Scientist: The target is a cyanobacterial coiled coil domain-containing protein, or possibly one domain of it, and the binder is a nanobody.

Target sequence: MMSTQTSMTSQIKQKSVEQKQAYEAKVKAQFEQLNAQIDELKAKAKQAKAEAAVKYESALEELYARRDATQLKLEELQQAGEDAWMELQSGFEKAWNELAQSFDNALKKLQ

Starting nanobody: QVQLQESGGGLVQAGGSLRLSCAASGNISSINQMGWYRQAPGKEREFVAAILSDGTTIYADSVKGRFTISRDNAKNTVYLQMNSLKPEDTAVYYCASNAGFYWGQGTQVTVSS

The predicted pose of the binder on its target:
Amino acid sequence: MMSTQTSMTSQIKQKSVEQKQAYEAKVKAQFEQLNAQIDELKAKAKQAKAEAAVKYESALEELYARRDATQLKLEELQQAGEDAWMELQSGFEKAWNELAQSFDNALKKLQ
Amino acid sequence: QVQLQESGGGLVQAGGSLRLSCAASGNISSINQMGWYRQAPGKEREFVAAILSDGTTIYADSVKGRFTISRDNAKNTVYLQMNSLKPEDTAVYYCASNAGFYWGQGTQVTVSS
Repeated sequence: MMSTQTSMTSQIKQKSVEQKQAYEAKVKAQFEQLNAQIDELKAKAKQAKAEAAVKYESALEELYARRDATQLKLEELQQAGEDAWMELQSGFEKAWNELAQSFDNALKKLQ
Repeated sequence: QVQLQESGGGLVQAGGSLRLSCAASGNISSINQMGWYRQAPGKEREFVAAILSDGTTIYADSVKGRFTISRDNAKNTVYLQMNSLKPEDTAVYYCASNAGFYWGQGTQVTVSS
């Protein structure tokens, strides 16, 4: 009885670890790619004339704040145990969606 | 979850045109922008074009004037019209949403001289 339940618990735990690792690898790669685009946008904004730079400054501050918040959520997810990470997944994705909106706003101001 | 499915890739001669499509399905209410990225062999994935939730379009400098992004909200589908294609446009083209959180599997575009 106990050995069967222990074996099933071990199989469930192994599957959850594999799912967590796959999710983490995917979103980490996607976040690195978005960070590269943010760095490119920052470099473009630094070359803008002073009048235009005032327009971008608030949008860039919001963008960096959202990036930092998303990084913190990713770190929370990475530190979570196999039992808790799926609940943190929705908070990370919400932070990402807010970051995406800030990125869109920054892109619009550079057009 | 959101699923993105690209279509329309293929082989075309330089100077020719292709139209890519990307259909979104699943939790559509979570999508706030859609766009296209591309990755050539040995290079990093690069931004091509996006259409924002308010209809604003954004293009990489390398494709401005040649590529046009558009959206059919009734079909939850985004299109990339690619004109005046060059060999340098050869890549796997990926549909993406929410600044690259959701990705399609990609469609190959090959431009021959």

How does the starting design sit?

Colleague: The structures and binding effects here are all computed, not measured. Numbering is sequential along each chain, with no antibody scheme.

The nanobody lies across a helical surface. In CDR3, Phe101 rests against the target's Val27, Phe92, Glu93 and Trp96, while Ala99 meets its Leu34, Ala100 and Phe103. Binder Asn98 hydrogen bonds to target Asn97 and, through a backbone contact, Trp96. In CDR1, the binder's Gln33 hydrogen bonds to target Asp104. CDR2 covers the target's Asp104, Leu107, Lys108 and Gln111, with a salt bridge from binder Asp54 to Lys108. Framework Tyr37, Arg45 and Trp103 reach the target's Gln37, Gln33 and Gln30, respectively.

Scientist: What happens in the first trial, S30G/T56I/A99L/F101Y?

Colleague: Predicted binding is reduced, so the starting design remains the current lead. Binder Gly30, Ile56 and Leu99 keep their predecessors' partners. Tyr101 gains a hydrogen bond to target Tyr23 but leaves Val27, and the backbone bond to target Gln30 passes to binder Gly100. Binder Tyr102 also bonds to target Glu93, yet packing against the target's Asp104, Gln37 and Gln111 is lost. The new bonds may not repay that loss, though no one substitution can be blamed.

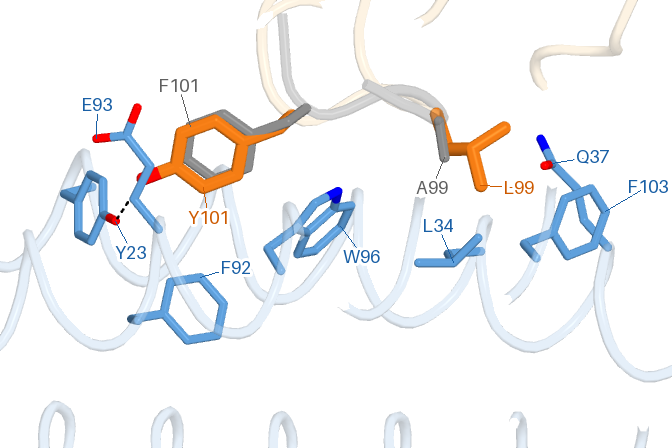
F101Y and A99L near target Tyr23, Leu34, Trp96 and Phe103, with old side chains gray, new ones orange and target residues blue. Each close-up shows one of several predicted models, with close polar atoms joined by dashes; some don't hold up in repeat predictions, and the text doesn't count them.

Scientist: What about Q33F/N98Q/Y102R?

Colleague: Predicted binding is greatly reduced, and no reliable pose emerges. Phenylalanine cannot reproduce binder Gln33's hydrogen bond to target Asp104, and the longer Gln98 may misplace the amide that served target Asn97. Binder Tyr102 has no steady contact to lose, so the other two are the likelier suspects.

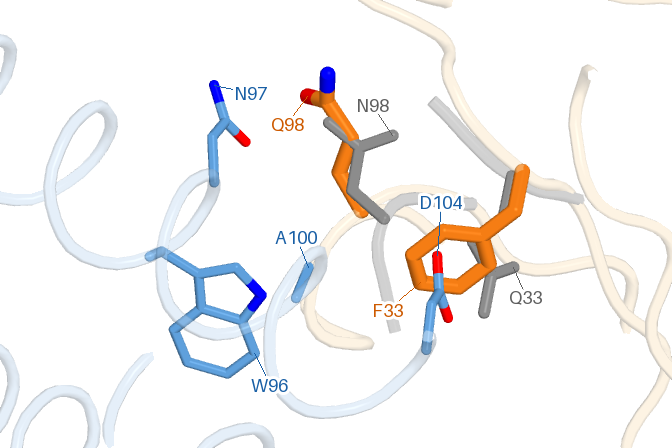
N98Q and Q33F laid onto the earlier design's pose, beside target Trp96, Asn97, Ala100 and Asp104.

Scientist: And N32L alone?

Colleague: It sharply reduces predicted binding. Asn32 in CDR1 only grazes the target's Asn97, Ala100, Gln101 and Asp104, yet with leucine the binder's placement becomes uncertain. Such light contacts don't explain so large an effect.

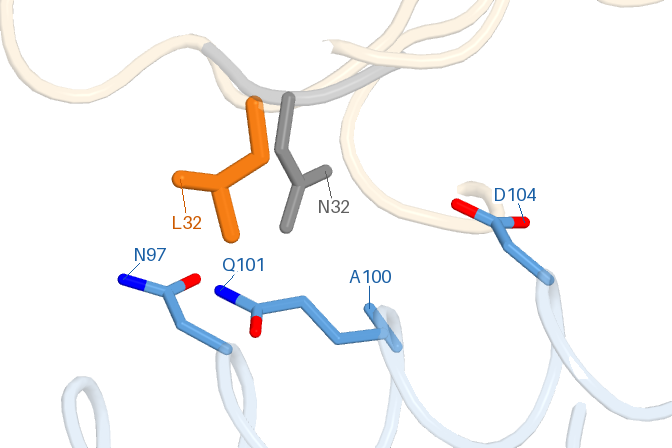
N32L beside target Asn97, Ala100, Gln101 and Asp104.

Scientist: Does Q33R suit the neighboring position?

Colleague: Predicted binding is much reduced, with no dependable pose. Arginine could in principle form a salt bridge with target Asp104, but it is longer than the binder glutamine that already bonds to and packs against that residue. I infer that fit matters more here than opposite charge.

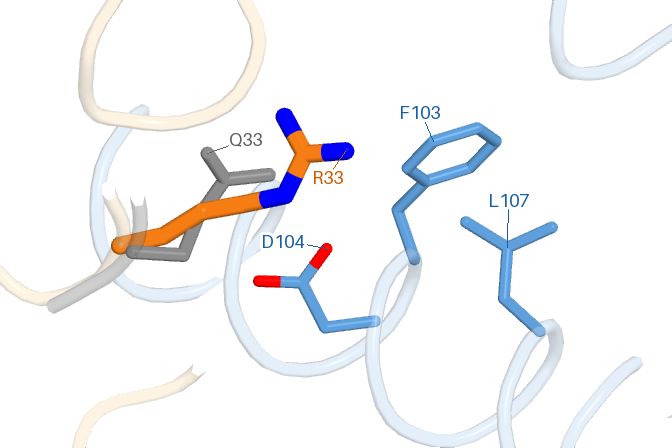
Q33R near target Phe103, Asp104 and Leu107.

Scientist: How does N32L/L52I/A99V fare?

Colleague: Predicted binding is strongly reduced, and the complex cannot be modelled with confidence. Binder Leu52 lies against target Asp104 and Lys108, and Ala99 against the hydrophobic patch around target Phe103. Both replacements branch close to the backbone, which could alter their fit, but N32L alone already gives this outcome, so we learn little about them.

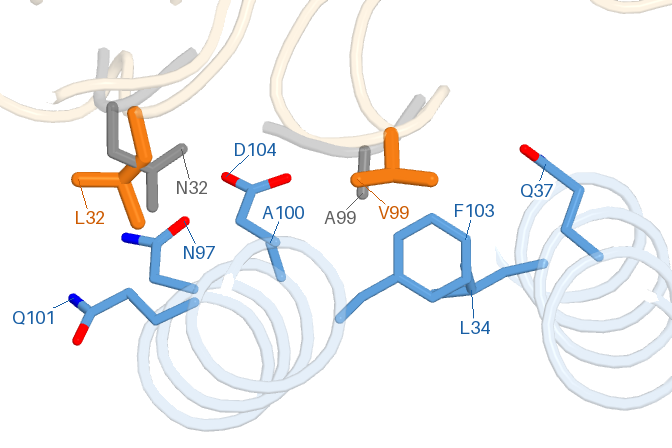
A99V and N32L among target Leu34, Asn97, Ala100, Gln101 and Phe103.

Scientist: What does T56E/I58M/Y102H do?

Colleague: It reduces predicted binding. In CDR2, Glu56 adds a salt bridge to the packing that threonine makes with target Lys108, but binder Asp54 loses its own bridge to that lysine. Met58 keeps target Leu107 and trades Gln111 for Asp104 and Lys108. Framework Phe47 gains Leu107, while binder position 102 still has no steady partner. The second acid seems to replace a charge pair instead of adding one, although its effect isn't isolated.

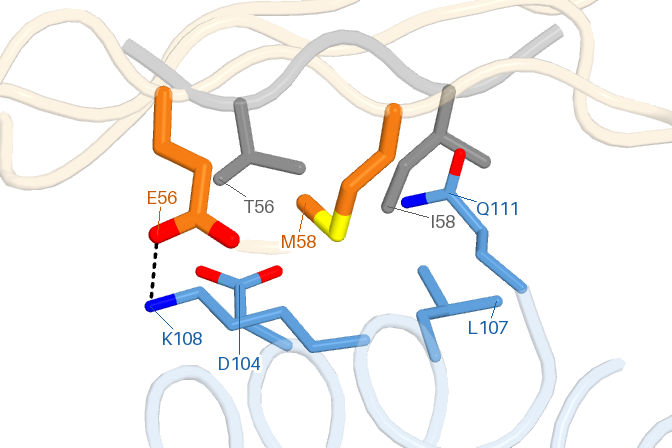
I58M and T56E beside target Asp104, Leu107, Lys108 and Gln111.

Scientist: And L52N?

Colleague: Predicted binding is reduced by a wide margin, leaving no clear pose. Binder Leu52 packs against target Asp104 and Lys108. Although both are charged, their carbon portions offer a surface that a small polar amide probably covers poorly.

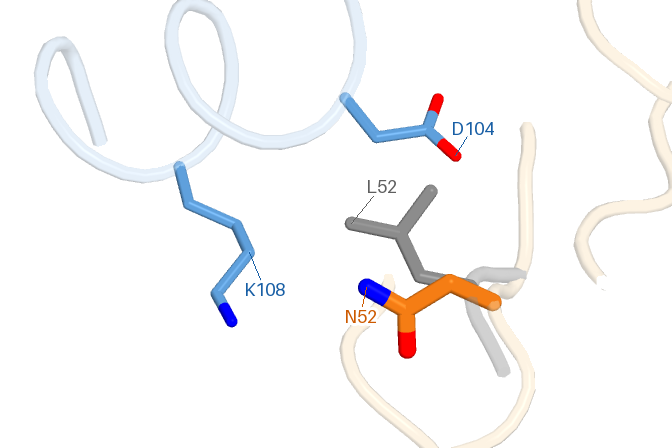
L52N laid onto the earlier design's pose, next to target Asp104 and Lys108.

Scientist: What comes of N32L/S53Q/A99V?

Colleague: Predicted binding is improved, and this becomes the current lead. Binder Leu32 now packs against target Asn97 and Gln101, which asparagine only brushed. Val99 brings more nonpolar surface to alanine's partners, the target's Leu34, Ala100 and Phe103. Binder position 53 has no steady contact before or after.

N32L is harmful alone and in N32L/L52I/A99V, so its effect evidently depends on its company. This variant differs from that trio only at positions 52 and 53, and the contacts don't explain the reversal.

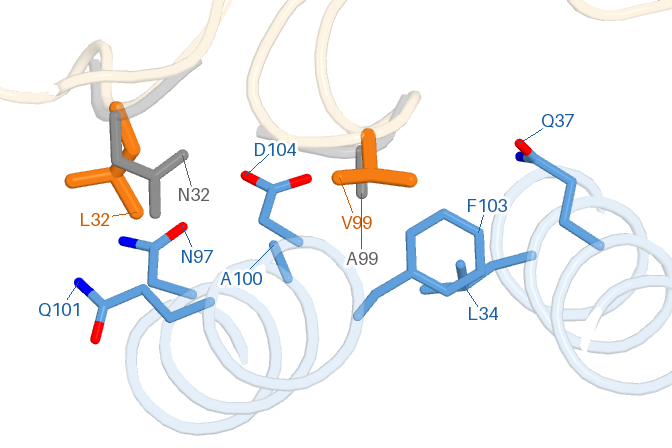
A99V and N32L with target Leu34, Asn97, Ala100, Gln101 and Phe103.

Scientist: From that design, what does L32E/D54N/I58Y give?

Colleague: A large reduction in predicted binding, without a trustworthy pose. Glu32 puts a charge where leucine packs against target Asn97 and Gln101. Asn54 lacks the charge needed for the salt bridge to target Lys108, and Tyr58 sets a bulky ring where isoleucine meets target Gln111. Any of these could contribute.

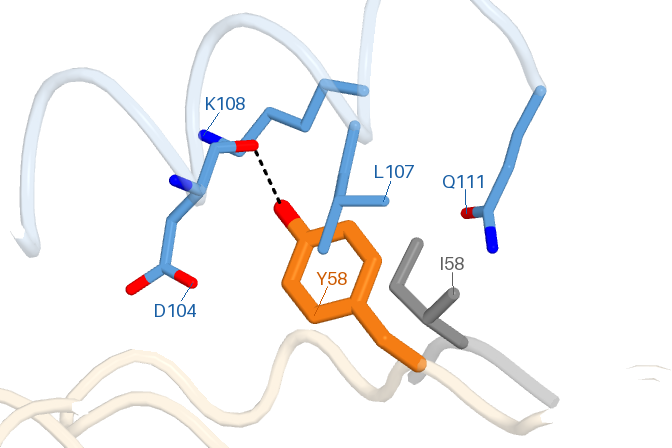
I58Y near target Asp104, Leu107, Lys108 and Gln111.

Scientist: How about L32F/L52V/D54E/F101Y?

Colleague: Predicted binding is heavily reduced, and the pose is uncertain. These substitutions look conservative, but each reshapes a contact: a ring against target Asn97 and Gln101, a shorter side chain against Asp104, a longer acid toward Lys108, and an added hydroxyl near Val27 and Phe92. Their effects can't be separated.

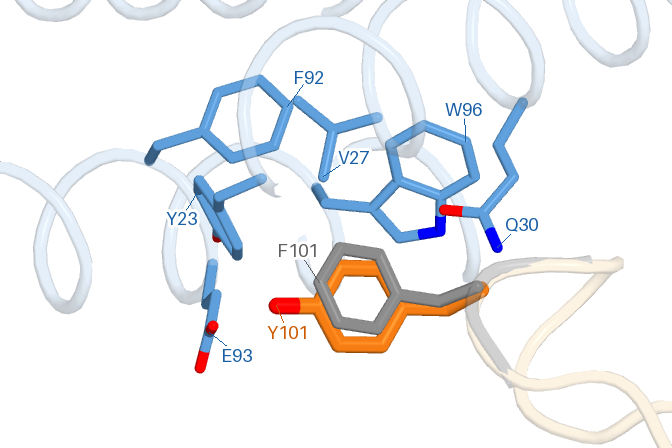
F101Y laid onto the earlier design's pose, among target Tyr23, Val27, Phe92 and Trp96.

Scientist: And L32K/L52E/T57S/F101Y?

Colleague: Here too predicted binding is greatly reduced, with no settled pose. Both binder leucines give way to charged residues, and Glu52 would sit by target Asp104, where repulsion is plausible. Binder Thr57 only skims target Gln111, so it has little to lose. The tyrosine substitution further complicates any attribution.

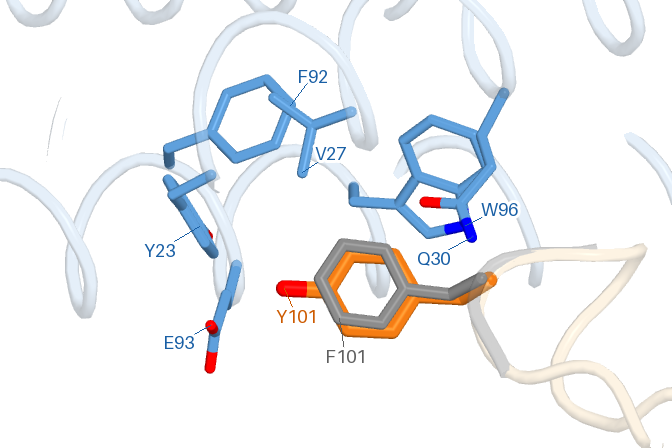
F101Y placed on the earlier design's pose, near target Val27, Gln30, Glu93 and Trp96.

Scientist: What does F101Y do by itself?

Colleague: It reduces predicted binding steeply and leaves the binder without a convincing pose. Binder Phe101 fits among the target's Val27, Phe92, Glu93 and Trp96, and one added hydroxyl apparently upsets that largely nonpolar fit. This could suffice to explain the previous two trials. Tyrosine does hold a pose in the first trial, in a different sequence, but there it leaves Val27.

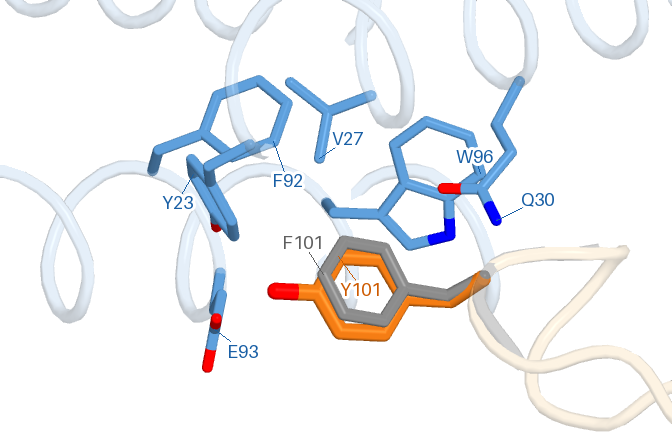
F101Y overlaid on the earlier design's pose, with target Tyr23, Val27, Phe92, Glu93 and Trp96.

Scientist: What about G100M, next door in CDR3?

Colleague: Predicted binding is much reduced. Binder Gly100 lightly touches target Gln30 and Trp96, whereas methionine packs against the target's Gln33, Leu34 and Gln37. Meanwhile, framework Tyr37 loses its hydrogen bond and packing with Gln37, and binder Leu32 loses target Gln101. The new side chain seems to displace existing contacts, and glycine's flexibility may also suit the loop.

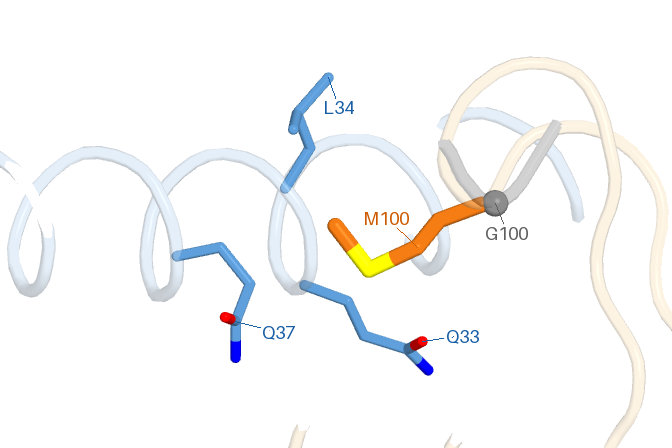
G100M beside target Gln33, Leu34 and Gln37.

Scientist: And T57L?

Colleague: Predicted binding is improved, making this the current lead. Thr57 in CDR2 scarcely reaches target Gln111, and leucine has no steady target contact at all. An effect on the loop's shape is possible, but the contacts don't account for the gain.

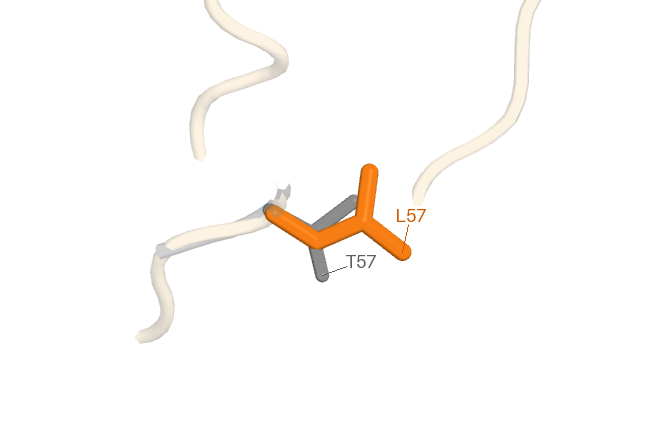
T57L, with no target residue close enough to be drawn.

Scientist: How does V99H turn out?

Colleague: It brings a large reduction in predicted binding. Histidine keeps valine's contacts with target Leu34, Ala100 and Phe103, and also packs against and hydrogen bonds to Asp104. However, the binder's Gln33 loses both its interactions with Asp104, and binder Phe101 leaves target Val27. The larger polar ring appears to take over a partner that is already well served.

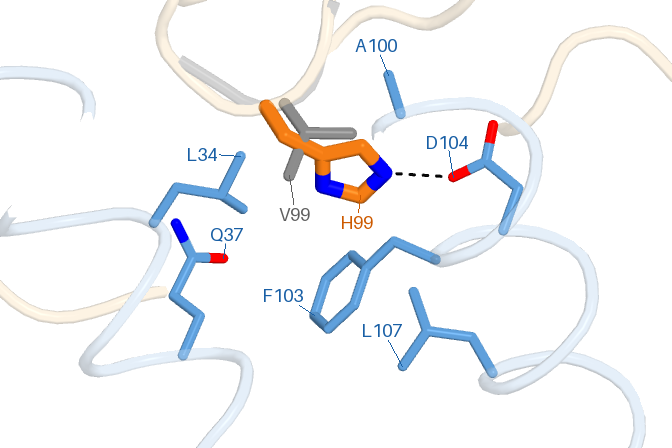
V99H among target Leu34, Ala100, Phe103 and Asp104.

Scientist: What follows from Q33Y/Q53H/F101W?

Colleague: Predicted binding is severely reduced, and no pose is reliable. Tyr33 replaces the binder amide that bonds to target Asp104, and Trp101 enlarges the ring lodged by target Phe92 and Trp96. Crowding at either site seems likelier than an effect of His53, since binder Gln53 makes only glancing contact with target Gln101.

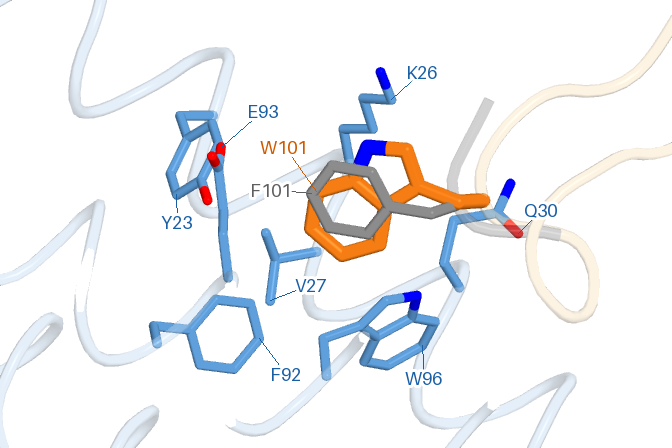
F101W near target Tyr23, Val27, Phe92 and Trp96.

Scientist: And S29D/L52I/I58L/Y59N?

Colleague: These improve predicted binding, and all four enter the current lead. Binder Leu58 reaches the target's Leu107, Lys108 and Gln111, where isoleucine in the preceding lead meets only Gln111. Asn59 gains a backbone hydrogen bond to Gln111, and framework Phe47 packs against Leu107. Binder Ile52 keeps target Asp104 but gives up Lys108, and position 29 has no steady contact either way.

Binder Tyr37 loses its hydrogen bond to target Gln37, and Val99 loses target Leu34. Better coverage of the helix end plausibly outweighs these losses, though the credit belongs to the set.

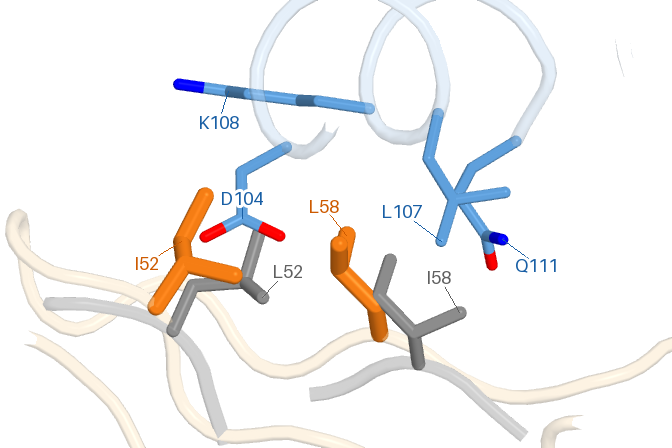
I58L and L52I beside target Asp104, Leu107, Lys108 and Gln111.

Scientist: What happens with L32Y/Q33N/L58S/F101G?

Colleague: Predicted binding is greatly reduced, with no credible pose. Gly101 removes the ring that packs by target Phe92 and Trp96, and Ser58 offers little surface to target Leu107. Asn33 shortens the binder's reach to target Asp104, while Tyr32 adds bulk where leucine meets target Asn97. Several contacts are probably weakened together.

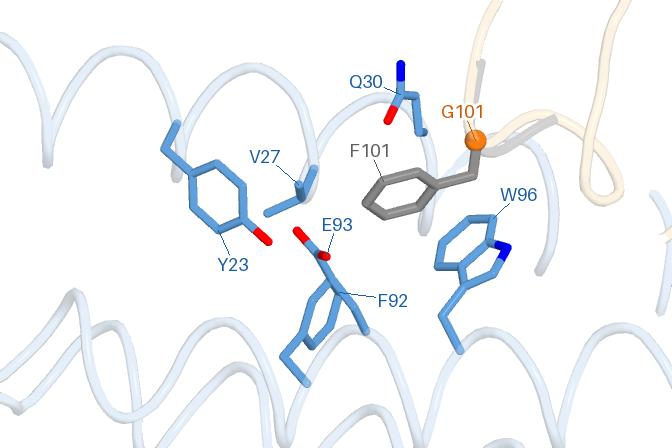
F101G laid onto the earlier design's pose, near target Val27, Phe92, Glu93 and Trp96.

Scientist: Which design is best overall?

Colleague: The one carrying S29D/N32L/L52I/S53Q/T57L/I58L/Y59N/A99V. Its predicted binding is greatly improved over the start, and its modelled interface is confident. In that complex, binder Gln53 also hydrogen bonds to target Gln101, and framework Lys64 to target Gln111.

Final nanobody: QVQLQESGGGLVQAGGSLRLSCAASGNIDSILQMGWYRQAPGKEREFVAAIIQDGTLLNADSVKGRFTISRDNAKNTVYLQMNSLKPEDTAVYYCASNVGFYWGQGTQVTVSS

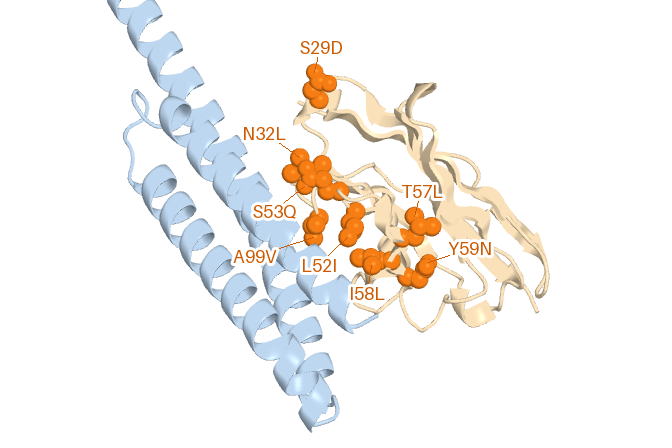
The whole final complex, with the target pale blue, the binder pale orange and side chains that differ from the start shown as orange spheres.

Scientist: So what does this target want from a binder?

Colleague: In CDR3, the predictions favor phenylalanine at 101 against target Val27, Phe92 and Trp96, glycine at 100, a small nonpolar residue such as valine at 99 by target Phe103, and asparagine at 98 for target Asn97. In CDR1, they favor glutamine at 33 for target Asp104, with leucine at 32 only in the right combination.

In CDR2, they favor leucine or isoleucine at 52, aspartate at 54 for target Lys108, and leucine at 58, which covers target Leu107 alongside framework Phe47. Leucine at 57 helps for unclear reasons, while Gln53 and Asn59 are supported only as parts of combinations.

They argue against tyrosine at binder position 101, methionine at 100, histidine at 99, arginine at 33 and asparagine at 52. Above all, they suggest avoiding new contacts that displace existing ones, especially at target Asp104 and Lys108.